# Mutating a nanobody against a gamma-butyrobetaine hydroxylase-like domain

Our target was a protein from Pseudomonadota that contains a gamma-butyrobetaine hylroxylase-like N-terminal domain. The site combined the start of its chain, including a strand, with a second strand-and-loop segment and a tryptophan in a helix.

Here is the target sequence: MIPENIILSENKKELTLEYGATKSVMSAEFLRVNSPSAEVKGHSPAQKKTVSGKRAVSINSIELVGNYAIKLIFDDGHATGIYTWQYLKELFNGKDKIWKEYITELRKKGLNRD

And here is the starting nanobody: QVQLVESGGGMVQPGGSLRLSCAASGFTFSDYYISWVRRAPGKGPEWVSDINKDGSESWYADSVKGRFTISRDNAKNTLYLQMNSLKPEDTALYYCARNTLRGRIIRWHWGQGTQVTVSS

Predicted structure:
């Protein structure tokens, strides 16, 4: 499923994906901490890193990767995540669960969003 | 004016083959990645395949990998999709498409589409 329009908010803190009449809104922080880059995801689930301190992050810019993905360039210098249309849909579909698990993992490791 | 005109659709039996074409005009075709996108009845658009500017790399959705082949002829401003081993699930309106980034907004452009119907 591809989004028909993709819109970065004026303050650069939210990405909106439009699927017909349905809008999917994800925060820059959520996208940053779930970046599909090898630095964050690793090469297996056991290698996944818990990224913290990203409450204030914004998306400086978006680059097209062919017509199948976007690269998000964050103001913290992270620019290695390539988000496919499928991955973006998966992130939105699981957003509440993924976010809850992330907050739990931060607490467990003595980390925070600041 | 950007134009993308798809052709080559039709009715085929399961296991059959079709070749789709897309004639491009109004832009420098060789400067763009071009896609095939499809819309099944009652569904939103689904990305099928991409090809890079010179045709040296291509990408496919898992559902069509190994069955569909995208290609381009930049001298003729034409995109192709060879579809083999067609399944009823491939029934859709097929579009030739590209996207553009303007500021903070990414928007698709596609043609009128060509209908592919796979049924026995």
């Amino acid at each position: 499923m591809i989004p028909e329009n993709i819109i970065l908010s004026e303050n650069k803190k939210e990405l909106t994906l439009e699927y017909g009449a349905t809008k999917s809104v994800m925060s820059a922080e959520f996208l940053r901490v779930n970046s599909p880059s090898a630095e964050v995801k690793g090469h297996s689930p056991a290698q996944k890193k818990t990224v913290s301190g990203k409450r204030a992050v914004s998306i400086n810019s978006i680059e097209l990767v062919g017509n199948y993905a976007i690269k998000l360039i964050f103001d913290d210098g992270h620019a290695t995540g390539i988000y496919t249309w499928q991955y973006l849909k998966e992130l939105f579909n699981g957003k509440d669960k993924i976010w809850k698990e992330y907050i739990t993992e931060l607490r467990k490791k003595g980390l925070n969003r600041d | 004016q950007v134009q993308l005109v798809e052709s080559g659709g039709g009715m085929v039996q399961p296991g059959g083959s079709l070749r789709l074409s897309c004639a491009a005009s109004g832009f420098t075709f060789s400067d763009y990645y071009i896609s095939w996108v499809r819309r099944a009845p009652g569904k939103g658009p689904e990305w099928v395949s991409d090809i890079n500017k010179d045709g040296s790399e291509s990408w496919y959705a898992d559902s069509v990998k190994g069955r569909f082949t995208i290609s381009r002829d930049n001298a003729k401003n034409t995109l192709y999709l060879q579809m083999n081993s067609l399944k009823p699930e491939d029934t859709a309106l097929y579009y030739c498409a590209r996207n553009t980034l303007r500021g903070r907004i990414i928007r698709w452009h596609w043609g009128q589409g060509t209908q592919v119907t796979v049924s026995s």

Every structure, gain, loss and tie I describe was a computational estimate, not a measurement. Numbering runs sequentially along each chain. A script chose the mutations, building each candidate on the running best, initially the starting nanobody.

## I106F

We began in CDR3, where I106 made a backbone hydrogen bond with target I6 and rested against target I6 and L64. In this binder, I106F was predicted to reduce binding sharply. No reliable bound arrangement emerged, so I can only infer that the ring fitted this hydrophobic patch poorly. I106 stayed.

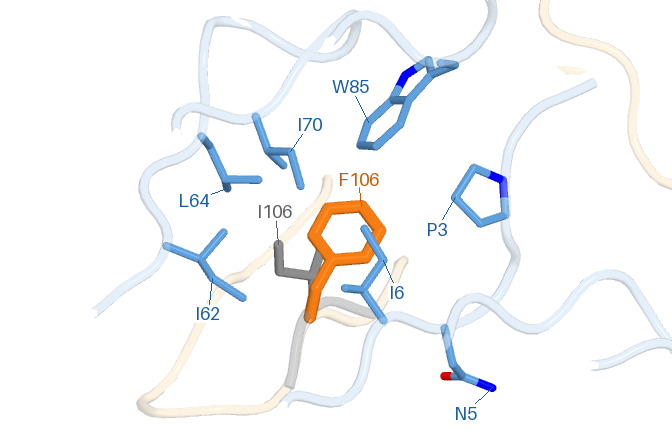
Here is I106F near target I6 and L64, with the old side chain gray, the new one orange and target residues blue. Throughout, dashed lines are the polar contacts of just the one model drawn; the description keeps to bonds found in a majority of the models.

## Y33K/R104N

Y33, in CDR1, touched target G66 and hydrogen-bonded through its backbone to target N67. R104, in CDR3, bonded to the backbone of target L8 and lay along target L8, S9 and E10. Against the running best, the pair was at a large disadvantage in predicted binding and was dropped. Its placement was uncertain, and either mutation could have been responsible.

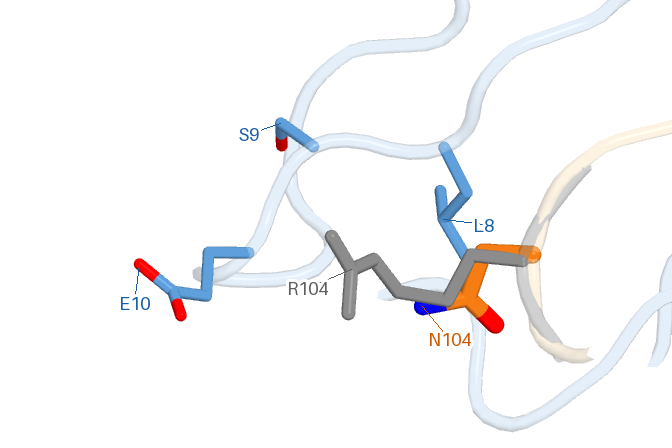
This is R104N beside target L8, S9 and E10.

## D50M

D50, in CDR2, sat against target N67 and Y68 and hydrogen-bonded to their backbone. What D50M did, basically, was cut predicted binding severely. The new contacts could not be trusted, but methionine lacks the carboxylate that accepts hydrogen bonds so well, which probably mattered. D50 remained.

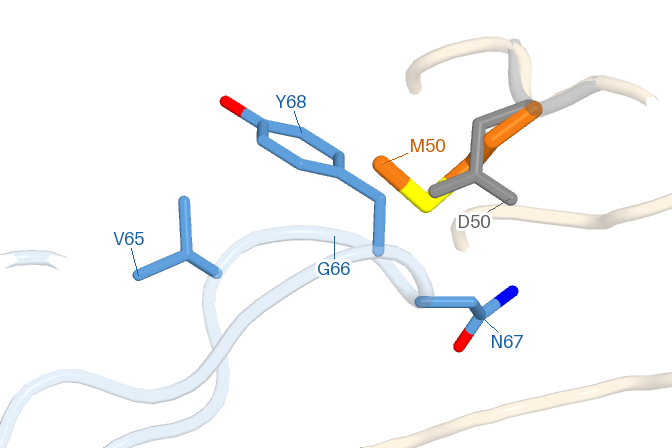
The D50M variant is laid onto the earlier design's pose, near target N67 and Y68.

## A97T/R98H

At the base of CDR3, A97 and R98 only grazed target N67. In this binder, A97T/R98H reduced predicted binding and was set aside. No dependable complex emerged, and such faint original contacts did not explain the loss.

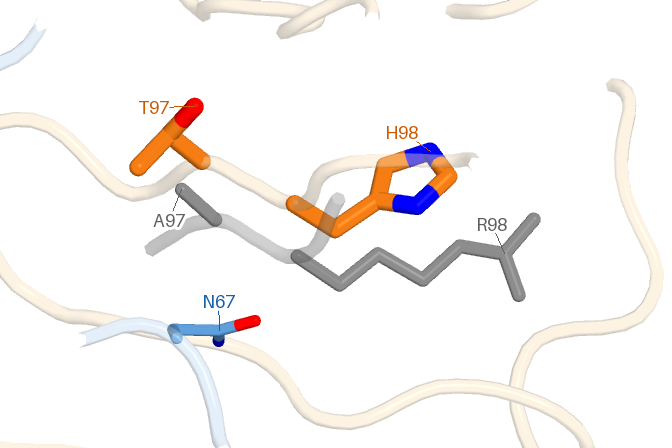
A97T and R98H appear with target N67.

## I106W

This candidate put tryptophan where binder I106 met target I6 and L64. In predicted binding, the advantage went heavily to the running best, which stood. The variant had no convincing placement. As with phenylalanine, a bulky ring may have crowded the neighbouring backbone pairing.

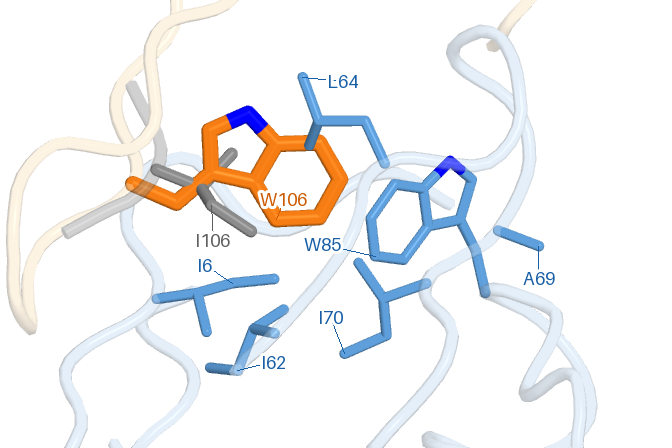
I106W is shown among target I6, L64, I70 and W85.

## I106N

Here the same isoleucine, nestled against target I6 and L64, became asparagine. What I106N did was greatly weaken modelled binding, so it was discarded. It too lacked a reliable pose. Asparagine is similar in size but polar, suggesting that this spot needed hydrophobic character as well as fit.

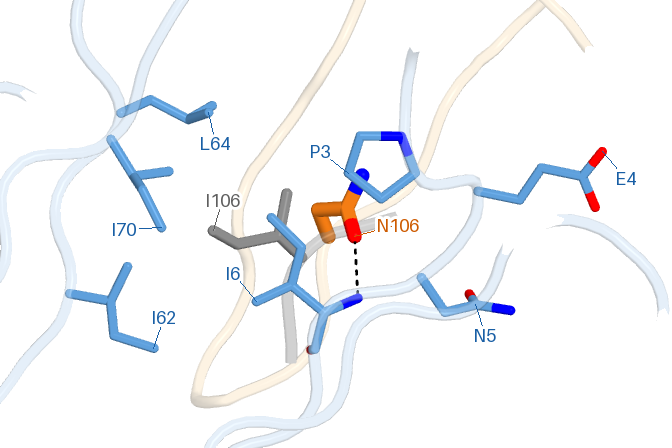
This view shows I106N with target I6, I62 and L64.

## R104A

Binder R104, which ran along target L8, S9 and E10, was trimmed to alanine. In this binder, R104A lowered predicted binding steeply, and arginine stayed. The complex was left uncertain. Presumably a methyl group could not replace arginine's reach, hydrogen bonding or positive charge near target E10.

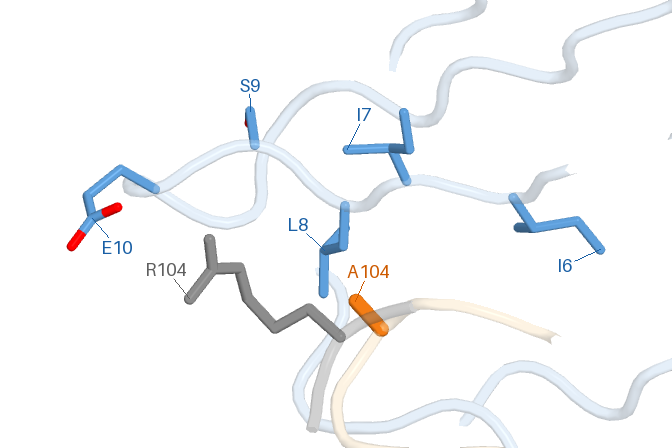
R104A appears alongside target L8, S9 and E10.

## D50F

Phenylalanine replaced binder D50, the hydrogen-bond partner of the target backbone at N67 and Y68. Between D50F and the running best, predicted binding favored the running best, which was retained. No trustworthy pose emerged. Like methionine, the ring probably left the target's polar backbone without a partner.

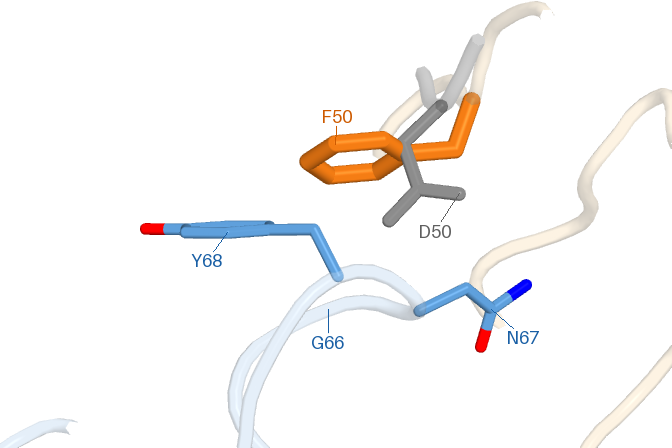
Here D50F is drawn with target G66, N67 and Y68.

## E57R

E57, in CDR2, had no lasting contact with the target. What E57R did, basically, was boost predicted binding, and this candidate became the running best. The arginine found no steady partner either, so contacts did not explain the gain. A longer-range effect of reversing the charge is one possibility.

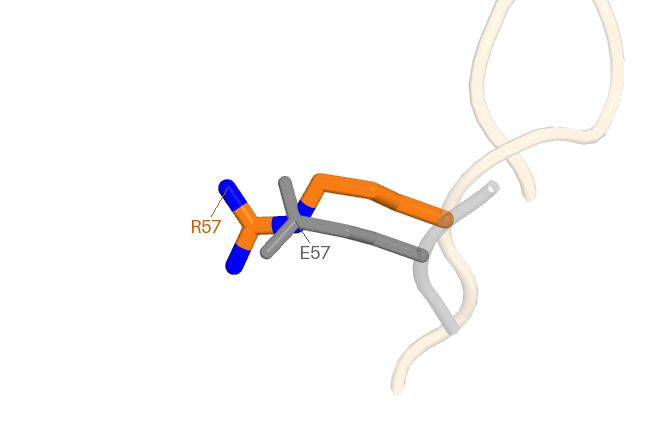
E57R is shown with no target residue close enough to draw.

## R104W

With R57 in place, tryptophan replaced binder R104, which bonded to target L8 and touched target S9 and E10. In this binder, R104W reduced computed binding and was not kept. The ring met target L8, S61 and I62, but the hydrogen bonds and the contacts with target S9 and E10 disappeared. New packing apparently could not repay the lost polar interactions.

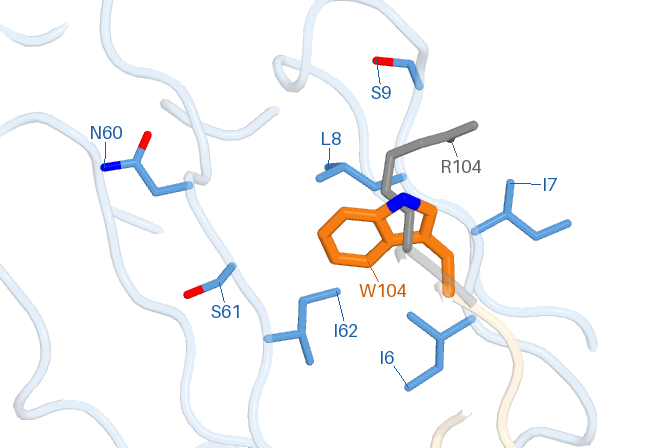
R104W is seen with target L8, S9, S61 and I62.

## N99A

N99, in CDR3, touched target L64 and N67, bonding to the latter through both backbone and side chain. N99A against the running best was roughly a tie in predicted binding, so the running best held. Alanine kept the backbone bond and the contact with target L64, which may have been what mattered here. Elsewhere, binder R39 lost its salt bridge to target E4.

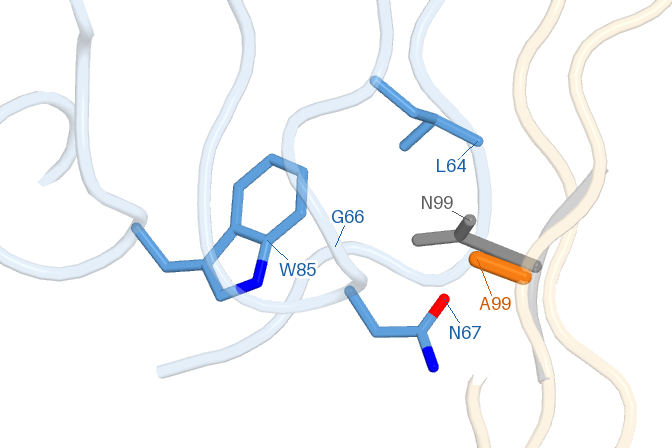
This is N99A near target L64 and N67.

## T100F

T100, also in CDR3, only brushed target L64. What T100F did was strengthen predicted binding, and it joined E57R in the running best. Phenylalanine still hardly reached target L64, while binder D50 gained a hydrogen bond to target N67 and lost its bond to the backbone of target Y68. The benefit may have been indirect, perhaps through loop shape.

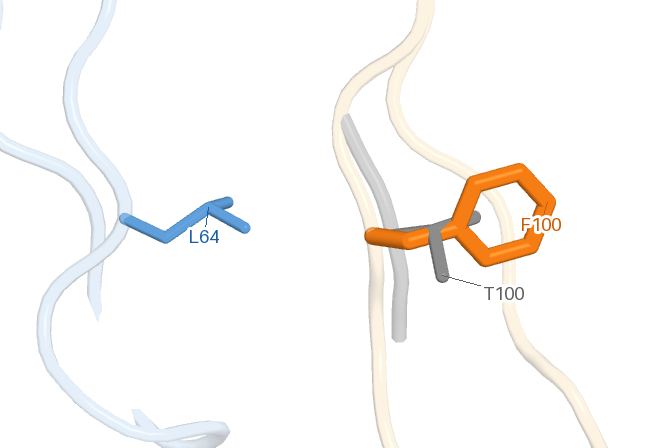
T100F appears beside target L64.

## N99A/R107Q

Binder N99 touched target L64 and N67, with a backbone bond to the latter, while binder R107 hydrogen-bonded to target N5. In this binder, N99A/R107Q boosted predicted binding, and both mutations were carried forward. A99 kept the backbone bond and the contact with target L64, and Q107 still bonded to target N5. Binder L101 lost touch with target L64.

These contacts offered no clear explanation. The earlier tie for N99A makes it tempting to credit R107Q, but that mutation was never tried alone, and the background had changed.

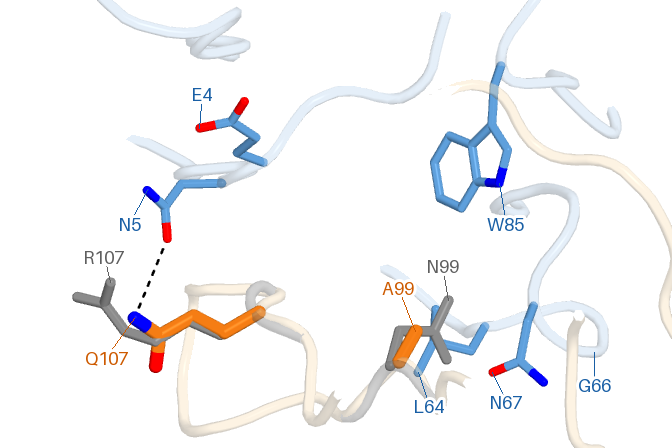
N99A and R107Q are shown with target N5, L64 and N67.

## S35N/R98P

S35, in CDR1, hydrogen-bonded to target N67, which binder R98 only skimmed. In expected binding, the running best won by a wide margin and stayed. N35 touched target N67 without that bond, and P98 had no stable contact. Binder W108 gained contacts, but binder P45, W47 and D50 lost packing against target E4, W85 and Y68, respectively. The missing bond or proline's rigid backbone could have shifted the interface, and this pair could not tell us which.

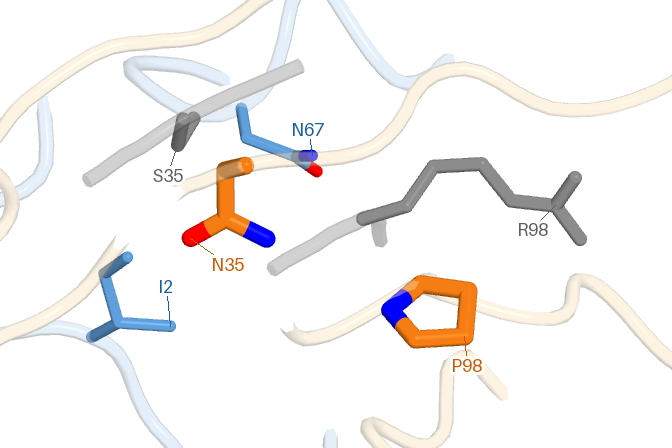
S35N and R98P appear with target I2 and N67.

## F100R

Binder F100, at the very edge of target L64, became arginine. What F100R did, basically, was reduce predicted binding drastically, so phenylalanine remained. Arginine's contact was just as faint, but binder D50 lost its bond to target N67, and binder P45 and R104 lost contact with target E4 and S9, respectively. I would again infer an indirect role, with the ring supporting the loop better than threonine or arginine did.

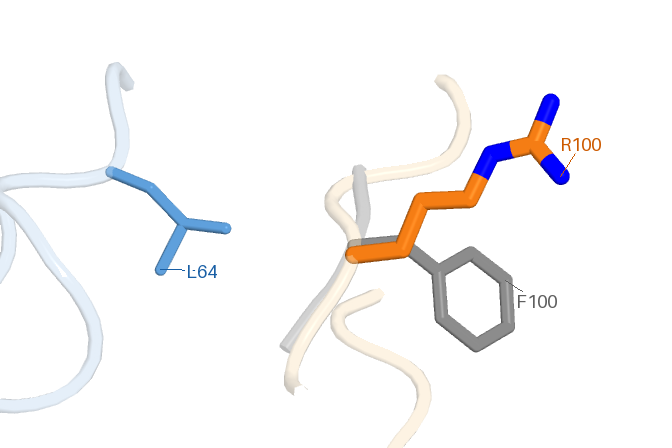
Here is F100R next to target L64.

## W108V

W108, in CDR3, lay against target I2, E4, N67 and W85 and hydrogen-bonded to the backbone of target P3. In this binder, W108V caused a large drop in predicted binding and was rejected. Valine touched target I2 and made a backbone bond with target E4, but lost the links to target P3, N67 and W85. Other contacts shifted too, with binder W47 leaving target W85. Valine was probably too small to span the site.

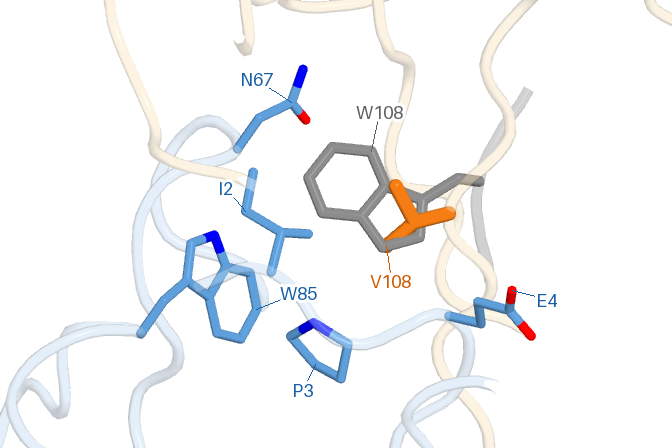
W108V is drawn among target I2, P3, E4, N67 and W85.

## W108F

Phenylalanine replaced that same tryptophan, which bridged target I2, E4, N67 and W85 and bonded to target P3. Predicted binding strongly favored the running best, so W108 stayed. The smaller ring reached target I2 and W85, and the backbone bonded to target E4, but the links to target P3 and N67 were gone. Binder P45 and W47 also lost contacts. Aromatic character alone seemed insufficient: like valine, phenylalanine lacks tryptophan's breadth and ring NH donor.

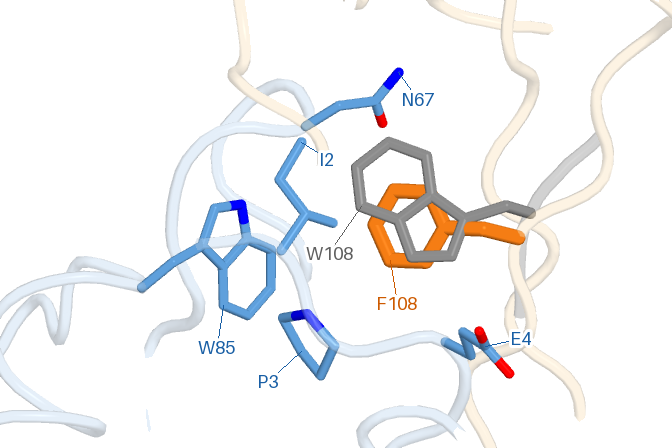
W108F is shown with target I2, P3, N67 and W85.

## E57R/N99A/T100F/R107Q

The overall best carried E57R/N99A/T100F/R107Q. It was predicted to bind far better than the starting nanobody, with a confidently modelled interface.

Here is its sequence: QVQLVESGGGMVQPGGSLRLSCAASGFTFSDYYISWVRRAPGKGPEWVSDINKDGSRSWYADSVKGRFTISRDNAKNTLYLQMNSLKPEDTALYYCARAFLRGRIIQWHWGQGTQVTVSS

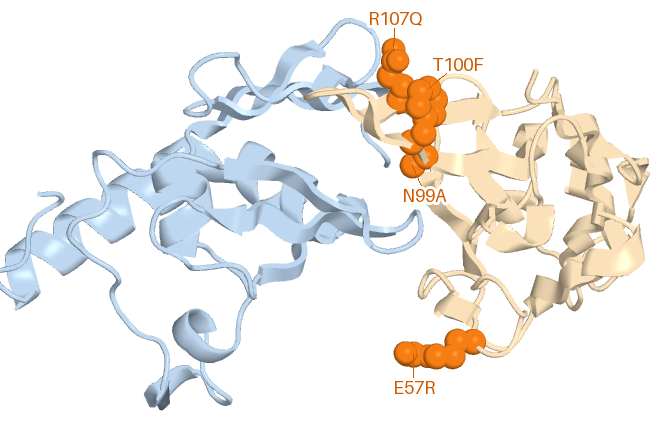
The whole final complex shows the target in pale blue, the binder in pale orange and the mutated side chains as orange spheres.

So what did this target want from a binder? Along its first strand, the predictions favored backbone pairing with CDR3, supported by a long, positive arginine at binder position 104 and a compact hydrophobic isoleucine at 106. At binder position 108 they favored tryptophan, which spanned the site and bonded to target P3. Around target N67, they favored small hydrogen-bonding partners: binder D50 and, less certainly, S35. Framework residues V37, R39, P45 and W47 also met the target, though none was varied.

At the binder's margins, the predictions preferred arginine at 57, phenylalanine at 100, and alanine at 99 together with glutamine at 107. They argued against aromatic rings or asparagine at 106, hydrophobic replacements at 50, alanine or tryptophan at 104, arginine at 100, and smaller side chains at 108.